# An antibody Fv against a YdhG-like domain

An aspartate sits in a loop of the target, a YdhG-like domain-containing protein from Bacteroidota. In the starting complex, tyrosine and arginine side chains of an antibody Fv gather around it, while other binder residues reach the neighbouring strands and loops. Every structure and binding outcome here is computed, and none is measured.

Target: MQKTKPKDIDEYISGFPKNIQDHLQEIRNTVKNAAPDATEAIKYDMPTFMLSGNLVHFAAFKNHIGFYPVPRNSDEFKEELSDFKGEKSTVQFSFDKPLPLDLIDRIVRYQVKKNLGK

Starting Fv: VH: EVQLVESGGGLVQPGGSLRLSCAASGFTFDESYMNWVRQAPGKGLEWVGQIRHTAYGYTTHYAESVKGRFTISRDDSKNSLYLQMNSLKTEDTAVYYCARYFGPFDPEVAYWGQGTTVTVSS VL: DIVMTQTPLSLSVTPGQPASISCKSSQSLQDFDGENELNWVLQKPGQSPQRLIYEASKRDSGVPDRFSGSGSGTDFTLKISRVEAEDVGVYYCMQIYDPITFGQGTKLEIK

Backbone model:
């Protein structure tokens, strides 16, 4: 049966088991705190925050949360992000470890500066 | 480095069947929606279908021209995408590409393979 | 299905001159936040397609700034401010709103 696109982040989160909902809500709240002027949307079937365009995206998968984009080439983040699986601008946060909320906060603040031109 | 390599094309008679494969590397395949797109000789691009990732139950969507005859599947453990084509018609003759479109996160995530050729003729 | 209609279907352009390609969709491609789910794709001779523009107006990395996309809703335009020899190929508009369809293509040639 085809799953329909959720209207908003609340609807997206509601489609998951409780423990995954808690993880998604923690990330959502962290993004809100780091980017209070950003607005919520669903883009590409995933939670998205907008601030002068796409700011960050995140989604739950079978065994992890994907979070995008991340600045793997930045000297500030390069060593810390090397501990996480992902592509050049993506990261995976495994469900078997605590979410790195301080890292997520710093990444979001970095992306805010990038979107606003510093 | 992102790579998408299609294989399994060939010559087949109308009414026949063929299975295409696409080997993916250099990206997180299990987070991607995957697509098949085809191009008949001398013609434009035509979307064939899409398969979503596990979070959306591997749901599939098909162009009306292939619905009921073609089946898309994936094996995330092998980073592989498949297209099972049944009841083939001469108008299915085309180069078939696998493609990754979903990836708002990085400009490099919108990639196409080199294609594999399917010829359906008597 | 969302029908995508491109005009013109072919262009022959003197190097250095501008080119403009129109794309119309049978329904709005605007999502909830006003962004348009419209890409422009170039297929150079003998090559696989490559994306140039996403979300109607955003250039992919490495795409020269002489390419620009504009438009909203159902009417979209790709402009090349100064056509170069390397720009030859077939240009497609491509909607990803539900889920994917292409325009007929516009063949660009150098005069």
């Amino acid at each position: 049966m085809q799953k329909t696109k959720p209207k908003d982040i609340d609807e997206y989160i509601s489609g998951f088991p409780k423990n995954i909902q808690d993880h998604l809500q923690e990330i959502r709240n962290t993004v809100k705190n780091a980017a209070p002027d950003a607005t919520e949307a669903i883009k590409y079937d995933m939670p998205t925050f907008m601030l002068s365009g796409n700011l960050v995206h995140f989604a739950a998968f079978k065994n992890h949360i994907g979070f995008y984009p991340v600045p793997r080439n930045s000297d500030e983040f390069k060593e810390e992000l090397s501990d996480f699986k992902g592509e050049k601008s993506t990261v995976q946060f495994s469900f078997d470890k605590p979410l790195p909320l301080d890292l997520i906060d710093r990444i979001v603040r970095y992306q805010v500066k990038k979107n606003l031109g510093k | 480095e992102v790579q998408l390599v299609e294989s399994g094309g060939g010559l087949v008679q109308p009414g026949g069947s063929l299975r295409l494969s696409c080997a993916a590397s250099g990206f997180t395949f299990d987070e991607s929606y995957m697509n098949w797109v085809r191009q008949a000789p001398g013609k434009g691009l035509e979307w064939v279908g899409q398969i979503r990732h596990t979070a959306y139950g591997y749901t599939t969507h098909y162009a009306e021209s292939v619905k009921g005859r073609f089946t898309i599947s994936r094996d995330d453990s092998k980073n592989s995408l498949y297209l099972q084509m049944n009841s083939l018609k001469t108008e299915d003759t085309a180069v078939y590409y696998c493609a990754r479109y979903f990836g708002p996160f990085d400009p490099e995530v919108a990639y196409w393979g080199q294609g594999t050729t399917v010829t359906v003729s008597s | 299905d969302i029908v995508m209609t491109q005009t013109p279907l072919s262009l022959s352009v003197t190097p250095g001159q501008p080119a403009s390609i129109s794309c119309k969709s049978s329904q709005s491609l605007q999502d909830f936040d006003g962004e348009n789910e419209l890409n422009w794709v170039l297929q150079k001779p003998g090559q696989s397609p490559q994306r140039l523009i996403y979300e109607a107006s955003k250039r992919d990395s490495g795409v020269p700034d002489r390419f620009s996309g504009s438009g909203s809703g159902t009417d979209f335009t790709l402009k090349i401010s100064r056509v170069e020899a390397e720009d030859v190929g077939v240009y497609y508009c491509m909607q990803i709103y539900d889920p994917i369809t292409f325009g007929q293509g516009t063949k660009l040639e150098i005069k």

Binder residues carry H: for the heavy chain or L: for the light chain, and target residues have no prefix. Numbering runs sequentially along each chain. Each mutant is made from and compared with the template, the best design so far.

## CDR-H2 near Ala60 and Asp45

The predicted outcome of glycine in place of H:Ala55 is a gain in binding. The alanine only grazes Ala60, and the glycine stays in similarly faint contact with Phe16 and Ala60. Elsewhere, H:Glu31 gains packing against Gln92 and H:Pro104 against Met46, while L:Glu35 leaves Lys43. Losing the methyl group may give the loop room or flexibility to settle. This mutant becomes the template.

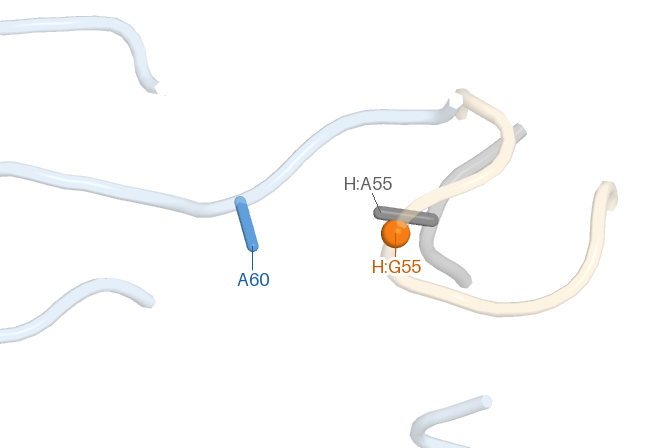
Glycine in place of H:Ala55 beside Ala60, with the old side chain gray, the new residue orange and the target blue. Only one of the repeated predictions is pictured each time, with dashes for its possible hydrogen bonds; the text goes by what most predictions agree on, which may be fewer bonds.

Glutamate in place of H:Tyr56 seems to hurt predicted binding badly. The tyrosine lies against Pro6 and Asp45 and hydrogen-bonds to the Asp45 backbone, whereas the mutant cannot be placed reliably on the target. Plausibly, the edit both removes a well-fitted ring and brings a negative charge toward the aspartate. The tyrosine stays.

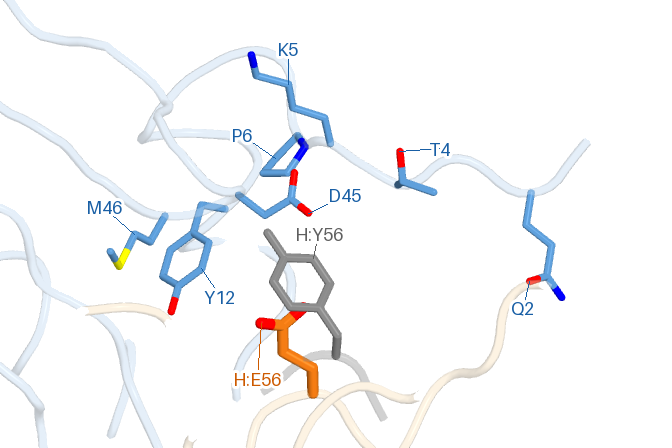
Glutamate in place of H:Tyr56, with Gln2, Thr4, Pro6 and Asp45 among the target residues shown.

## CDR-H3 and CDR-L1 at Lys43 and Tyr44

Isoleucine in place of H:Pro104, together with lysine in place of L:Asp33, is expected to lower affinity. The isoleucine keeps the proline's contact with Tyr44 but loses Met46. The aspartate rests against Lys43, while the new lysine only skims it and Ala41. A new salt bridge from H:Glu108 to Lys88 does not make up the difference. Repulsion between the lysines may contribute, but the effects of the edits cannot be separated. Neither is kept.

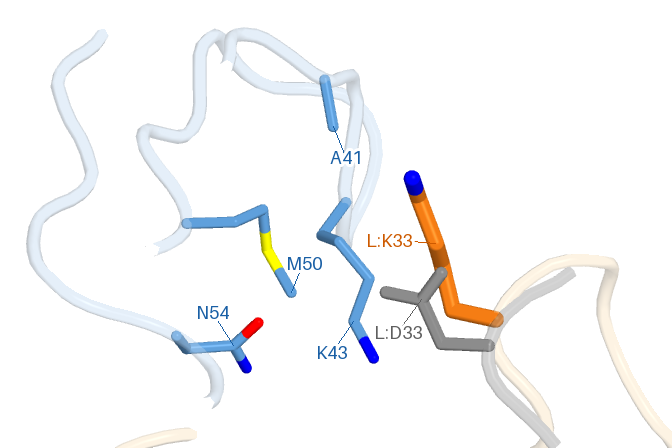
Lysine in place of L:Asp33, shown with Ala41, Lys43, Met50 and Asn54.

## CDR-H1 on the strands

With aspartate in place of H:Glu31, predicted affinity is greatly diminished versus the template. The glutamate lies against Phe61 and Gln92 and hydrogen-bonds to His64 and Gln92. The mutant has no dependable modelled position on the target. Aspartate has the same charge but is one methylene shorter, which suggests that reach matters here. The glutamate stays.

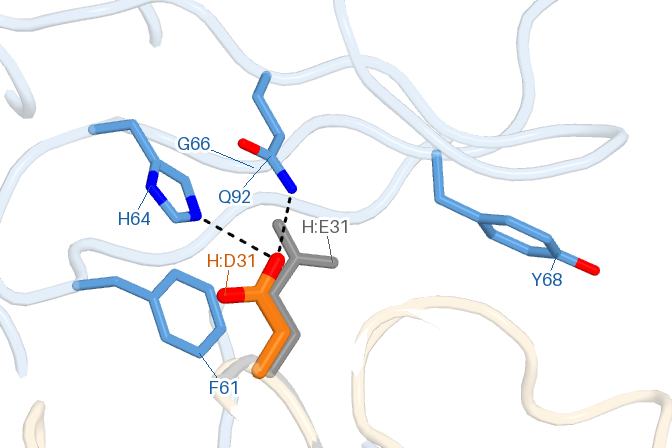
Aspartate in place of H:Glu31, shown with Phe61, His64, Tyr68 and Gln92.

## CDR-L1 at Lys43

Glutamine in place of L:Asp33 is predicted to be binding-neutral. It rests against Lys43 as the aspartate does, and also reaches Ala41. A neutral polar side chain apparently serves about as well as an acid here. The template is unchanged.

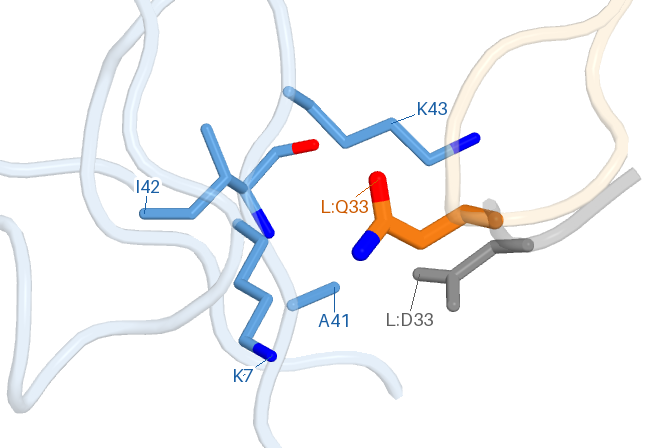
Glutamine in place of L:Asp33 near Ala41 and Lys43, with the old binder laid onto the new pose.

## The heavy chain at Asp45 and Phe16

The form with lysine in place of H:Tyr33 and glutamine in place of H:Gly55 is modelled to grip the target less tightly. The lysine trades the tyrosine's hydrogen bond to Asp45 for a salt bridge. The glutamine brushes Phe16 and Ala60, as glycine does, and also Phe61. Packing is lost between H:Thr28 and Gly86, H:Glu31 and Gln92, and H:Pro104 and Met46. Either edit could be loosening the wider fit despite the new charge pair, and both are dropped.

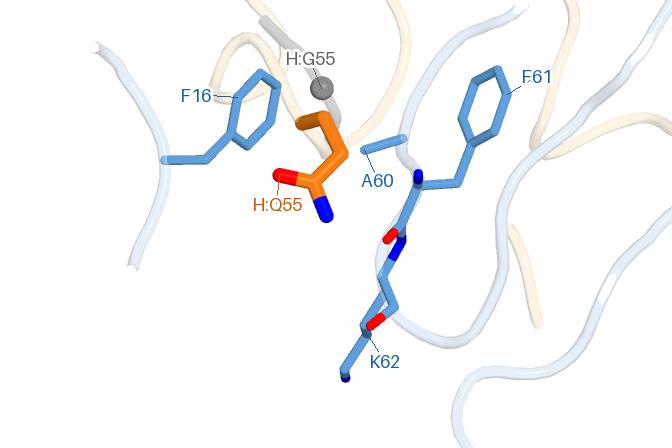
Glutamine in place of H:Gly55, shown with Phe16, Ala60, Phe61 and Lys62.

## CDR-L1 near Lys7

The computed outcome of lysine in place of L:Phe32 is a gain in binding. The phenylalanine has no lasting contact with the target, and the lysine only just reaches Lys7, which does not explain the result. The benefit may be indirect, since neighbouring L:Asp31 gains a salt bridge to Lys43. The edit is carried forward.

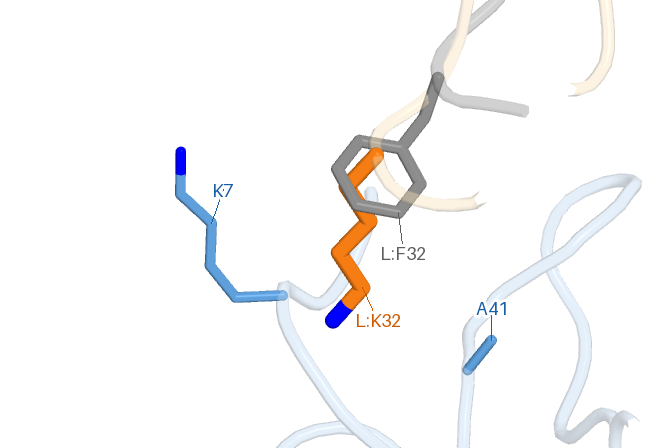
Lysine in place of L:Phe32, shown with Lys7 and Ala41.

## The heavy chain at Gln2 and Glu87

Phenylalanine in place of H:Gly55 seems to hurt modelled binding severely. In the current template, the glycine backbone hydrogen-bonds to the backbone of Gln2. The phenylalanine instead settles against Phe16 and Ile20, while H:Thr54 loses Phe61 and Lys62, and H:Thr28 loses Gly86. The ring probably makes its hydrophobic contacts at the cost of the surrounding fit. Glycine stays.

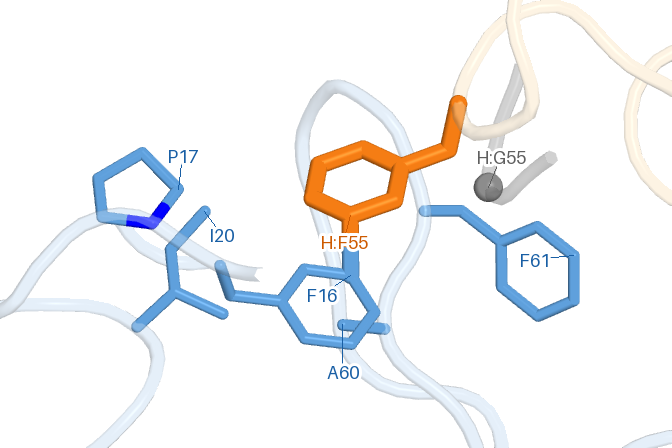
Phenylalanine in place of H:Gly55, shown with Phe16, Pro17, Ile20, Ala60 and Phe61.

Lysine in place of H:Thr28, with histidine in place of H:Gly57, is expected to lower affinity sharply. The threonine touches Gly86 and Glu87 and has both backbone and side-chain hydrogen bonding to Glu87. Despite its opposite charge, the lysine merely leans on Glu87. The histidine loses the glycine's faint contact with Met1 and Gln2.

The whole binder shifts: H:Glu31 loses packing against Tyr68 and Gln92, and H:Thr54 against Phe61. New hydrogen bonds from H:Thr54 to the Lys62 backbone and from L:Lys32 to the Lys7 backbone do not compensate. Either edit could drive the shift, and neither is kept.

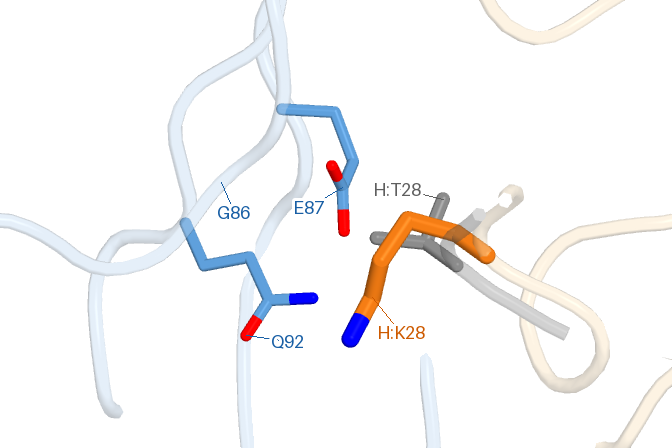
Lysine in place of H:Thr28, shown with Gly86, Glu87 and Gln92.

## CDR-L3

With glutamate in place of L:Tyr97, predicted affinity is retained at about the template's level. Neither side chain holds a consistent contact with the target, which probably explains why such different chemistry is tolerated. The template keeps its tyrosine.

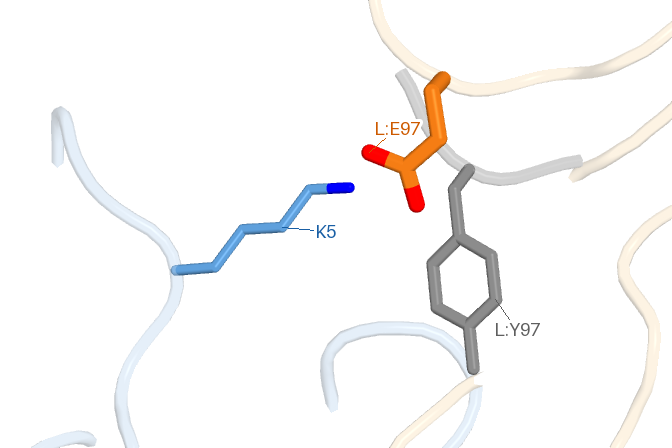
Glutamate in place of L:Tyr97, shown with Lys5.

## CDR-H2 at Lys62

Serine in place of H:Thr54 is a predicted gain for binding. The threonine sits against Phe61 and Lys62. The serine gives up Phe61, keeps Lys62 and hydrogen-bonds to its backbone. H:Asp30 also gains a hydrogen bond to Gln92, although H:Tyr33 loses its packing against Asp45 and L:Asp31 its salt bridge to Lys43. Without the adjacent methyl group, the hydroxyl may approach the target backbone more easily. Serine joins the template.

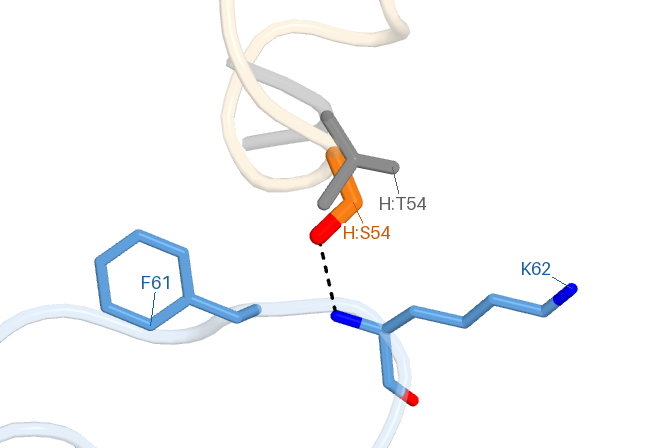
Serine in place of H:Thr54, shown with Phe61 and Lys62.

The form with arginine in place of H:Tyr58 is predicted to grip less tightly. The tyrosine makes only glancing contact with Lys62, whereas the arginine puts a positive charge close to it. Repulsion is the likely cost, so even a marginal position can be sensitive to charge. The edit is dropped.

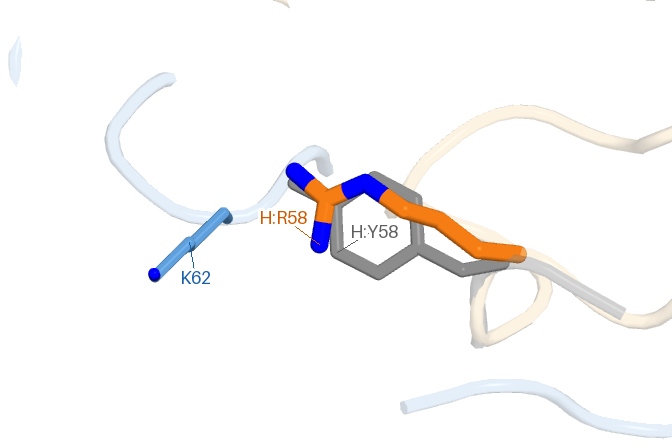
Arginine in place of H:Tyr58, shown with Lys62.

The modelled outcome of alanine in place of H:Ser54 is a loss of binding. Alanine still lies against Lys62 but lacks the serine's hydrogen bond to its backbone, and a new contact between H:Phe105 and His57 does not offset this. Alongside the threonine comparison, this suggests that small size alone is insufficient and that a well-placed hydroxyl matters. Serine stays.

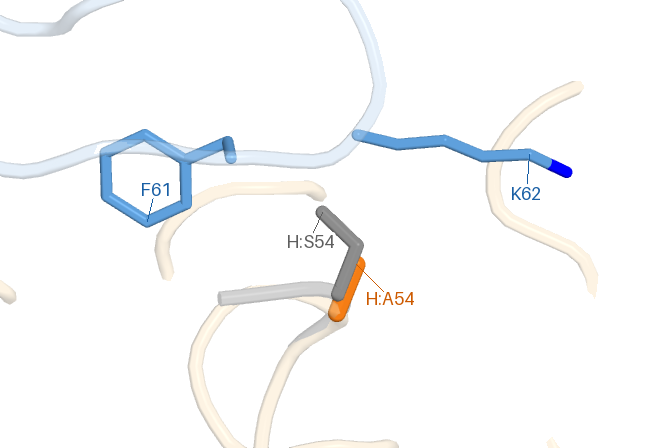
Alanine in place of H:Ser54, shown with Phe61 and Lys62.

## CDR-H3 at Tyr44 and Tyr68

Methionine in place of H:Pro104, combined with phenylalanine in place of H:Glu108, seems to help predicted binding. The proline contacts Met46 in this template, while the methionine lies against Tyr44. The glutamate has no stable target partner, while the phenylalanine meets Tyr68. H:Phe105 gains His57, and H:Asp106 no longer sits close to the like-charged Glu87, though L:Asp33 loses a salt bridge to Lys43. Better covering of aromatic surface and less repulsion may both contribute, but neither edit can be credited alone. Both are kept.

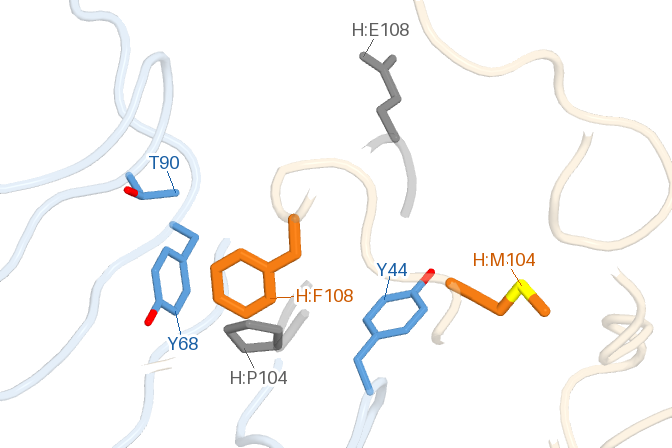
Methionine in place of H:Pro104 and phenylalanine in place of H:Glu108, shown with Tyr44, Tyr68 and Thr90, with the old binder laid onto the new pose.

## The whole interface

This last mutant is the best design overall, with a confidently modelled interface and far better predicted binding than the start. It carries H:Ser54, H:Gly55, H:Met104, H:Phe108 and L:Lys32.

Final Fv: VH: EVQLVESGGGLVQPGGSLRLSCAASGFTFDESYMNWVRQAPGKGLEWVGQIRHSGYGYTTHYAESVKGRFTISRDDSKNSLYLQMNSLKTEDTAVYYCARYFGMFDPFVAYWGQGTTVTVSS VL: DIVMTQTPLSLSVTPGQPASISCKSSQSLQDKDGENELNWVLQKPGQSPQRLIYEASKRDSGVPDRFSGSGSGTDFTLKISRVEAEDVGVYYCMQIYDPITFGQGTKLEIK

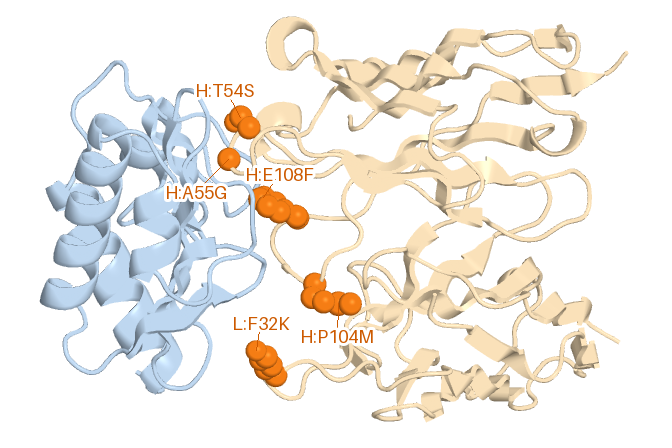
The final complex, with the target pale blue, the binder pale orange and the side chains that differ from the start as orange spheres.

The predictions favor an interface carried by the heavy chain. In CDR-H1, they favor a full-length glutamate at H:31, reaching His64, Tyr68 and Gln92. The best design also keeps H:Thr28 and H:Tyr33 hydrogen-bonded to Glu87 and Asp45 respectively, although neither is edited alone.

In CDR-H2, they favor a small hydroxyl side chain at H:54 for the Lys62 backbone, glycine at H:55, and tyrosine at H:56 against Pro6 and Asp45. H:Gly57 joins H:Gly55 in bonding to the Gln2 backbone. In CDR-H3, H:Arg100 pairs with Glu87, and the favored combination of hydrophobic side chains at H:104, H:105 and H:108 covers Tyr44, Met46, His57 and Tyr68. The light chain is peripheral, with lysine preferred over phenylalanine at L:32.

The predictions argue against bulk at H:55, a shorter acid at H:31, an acid at H:56, removal of the hydroxyl at H:54, and positive charge at H:58 beside Lys62.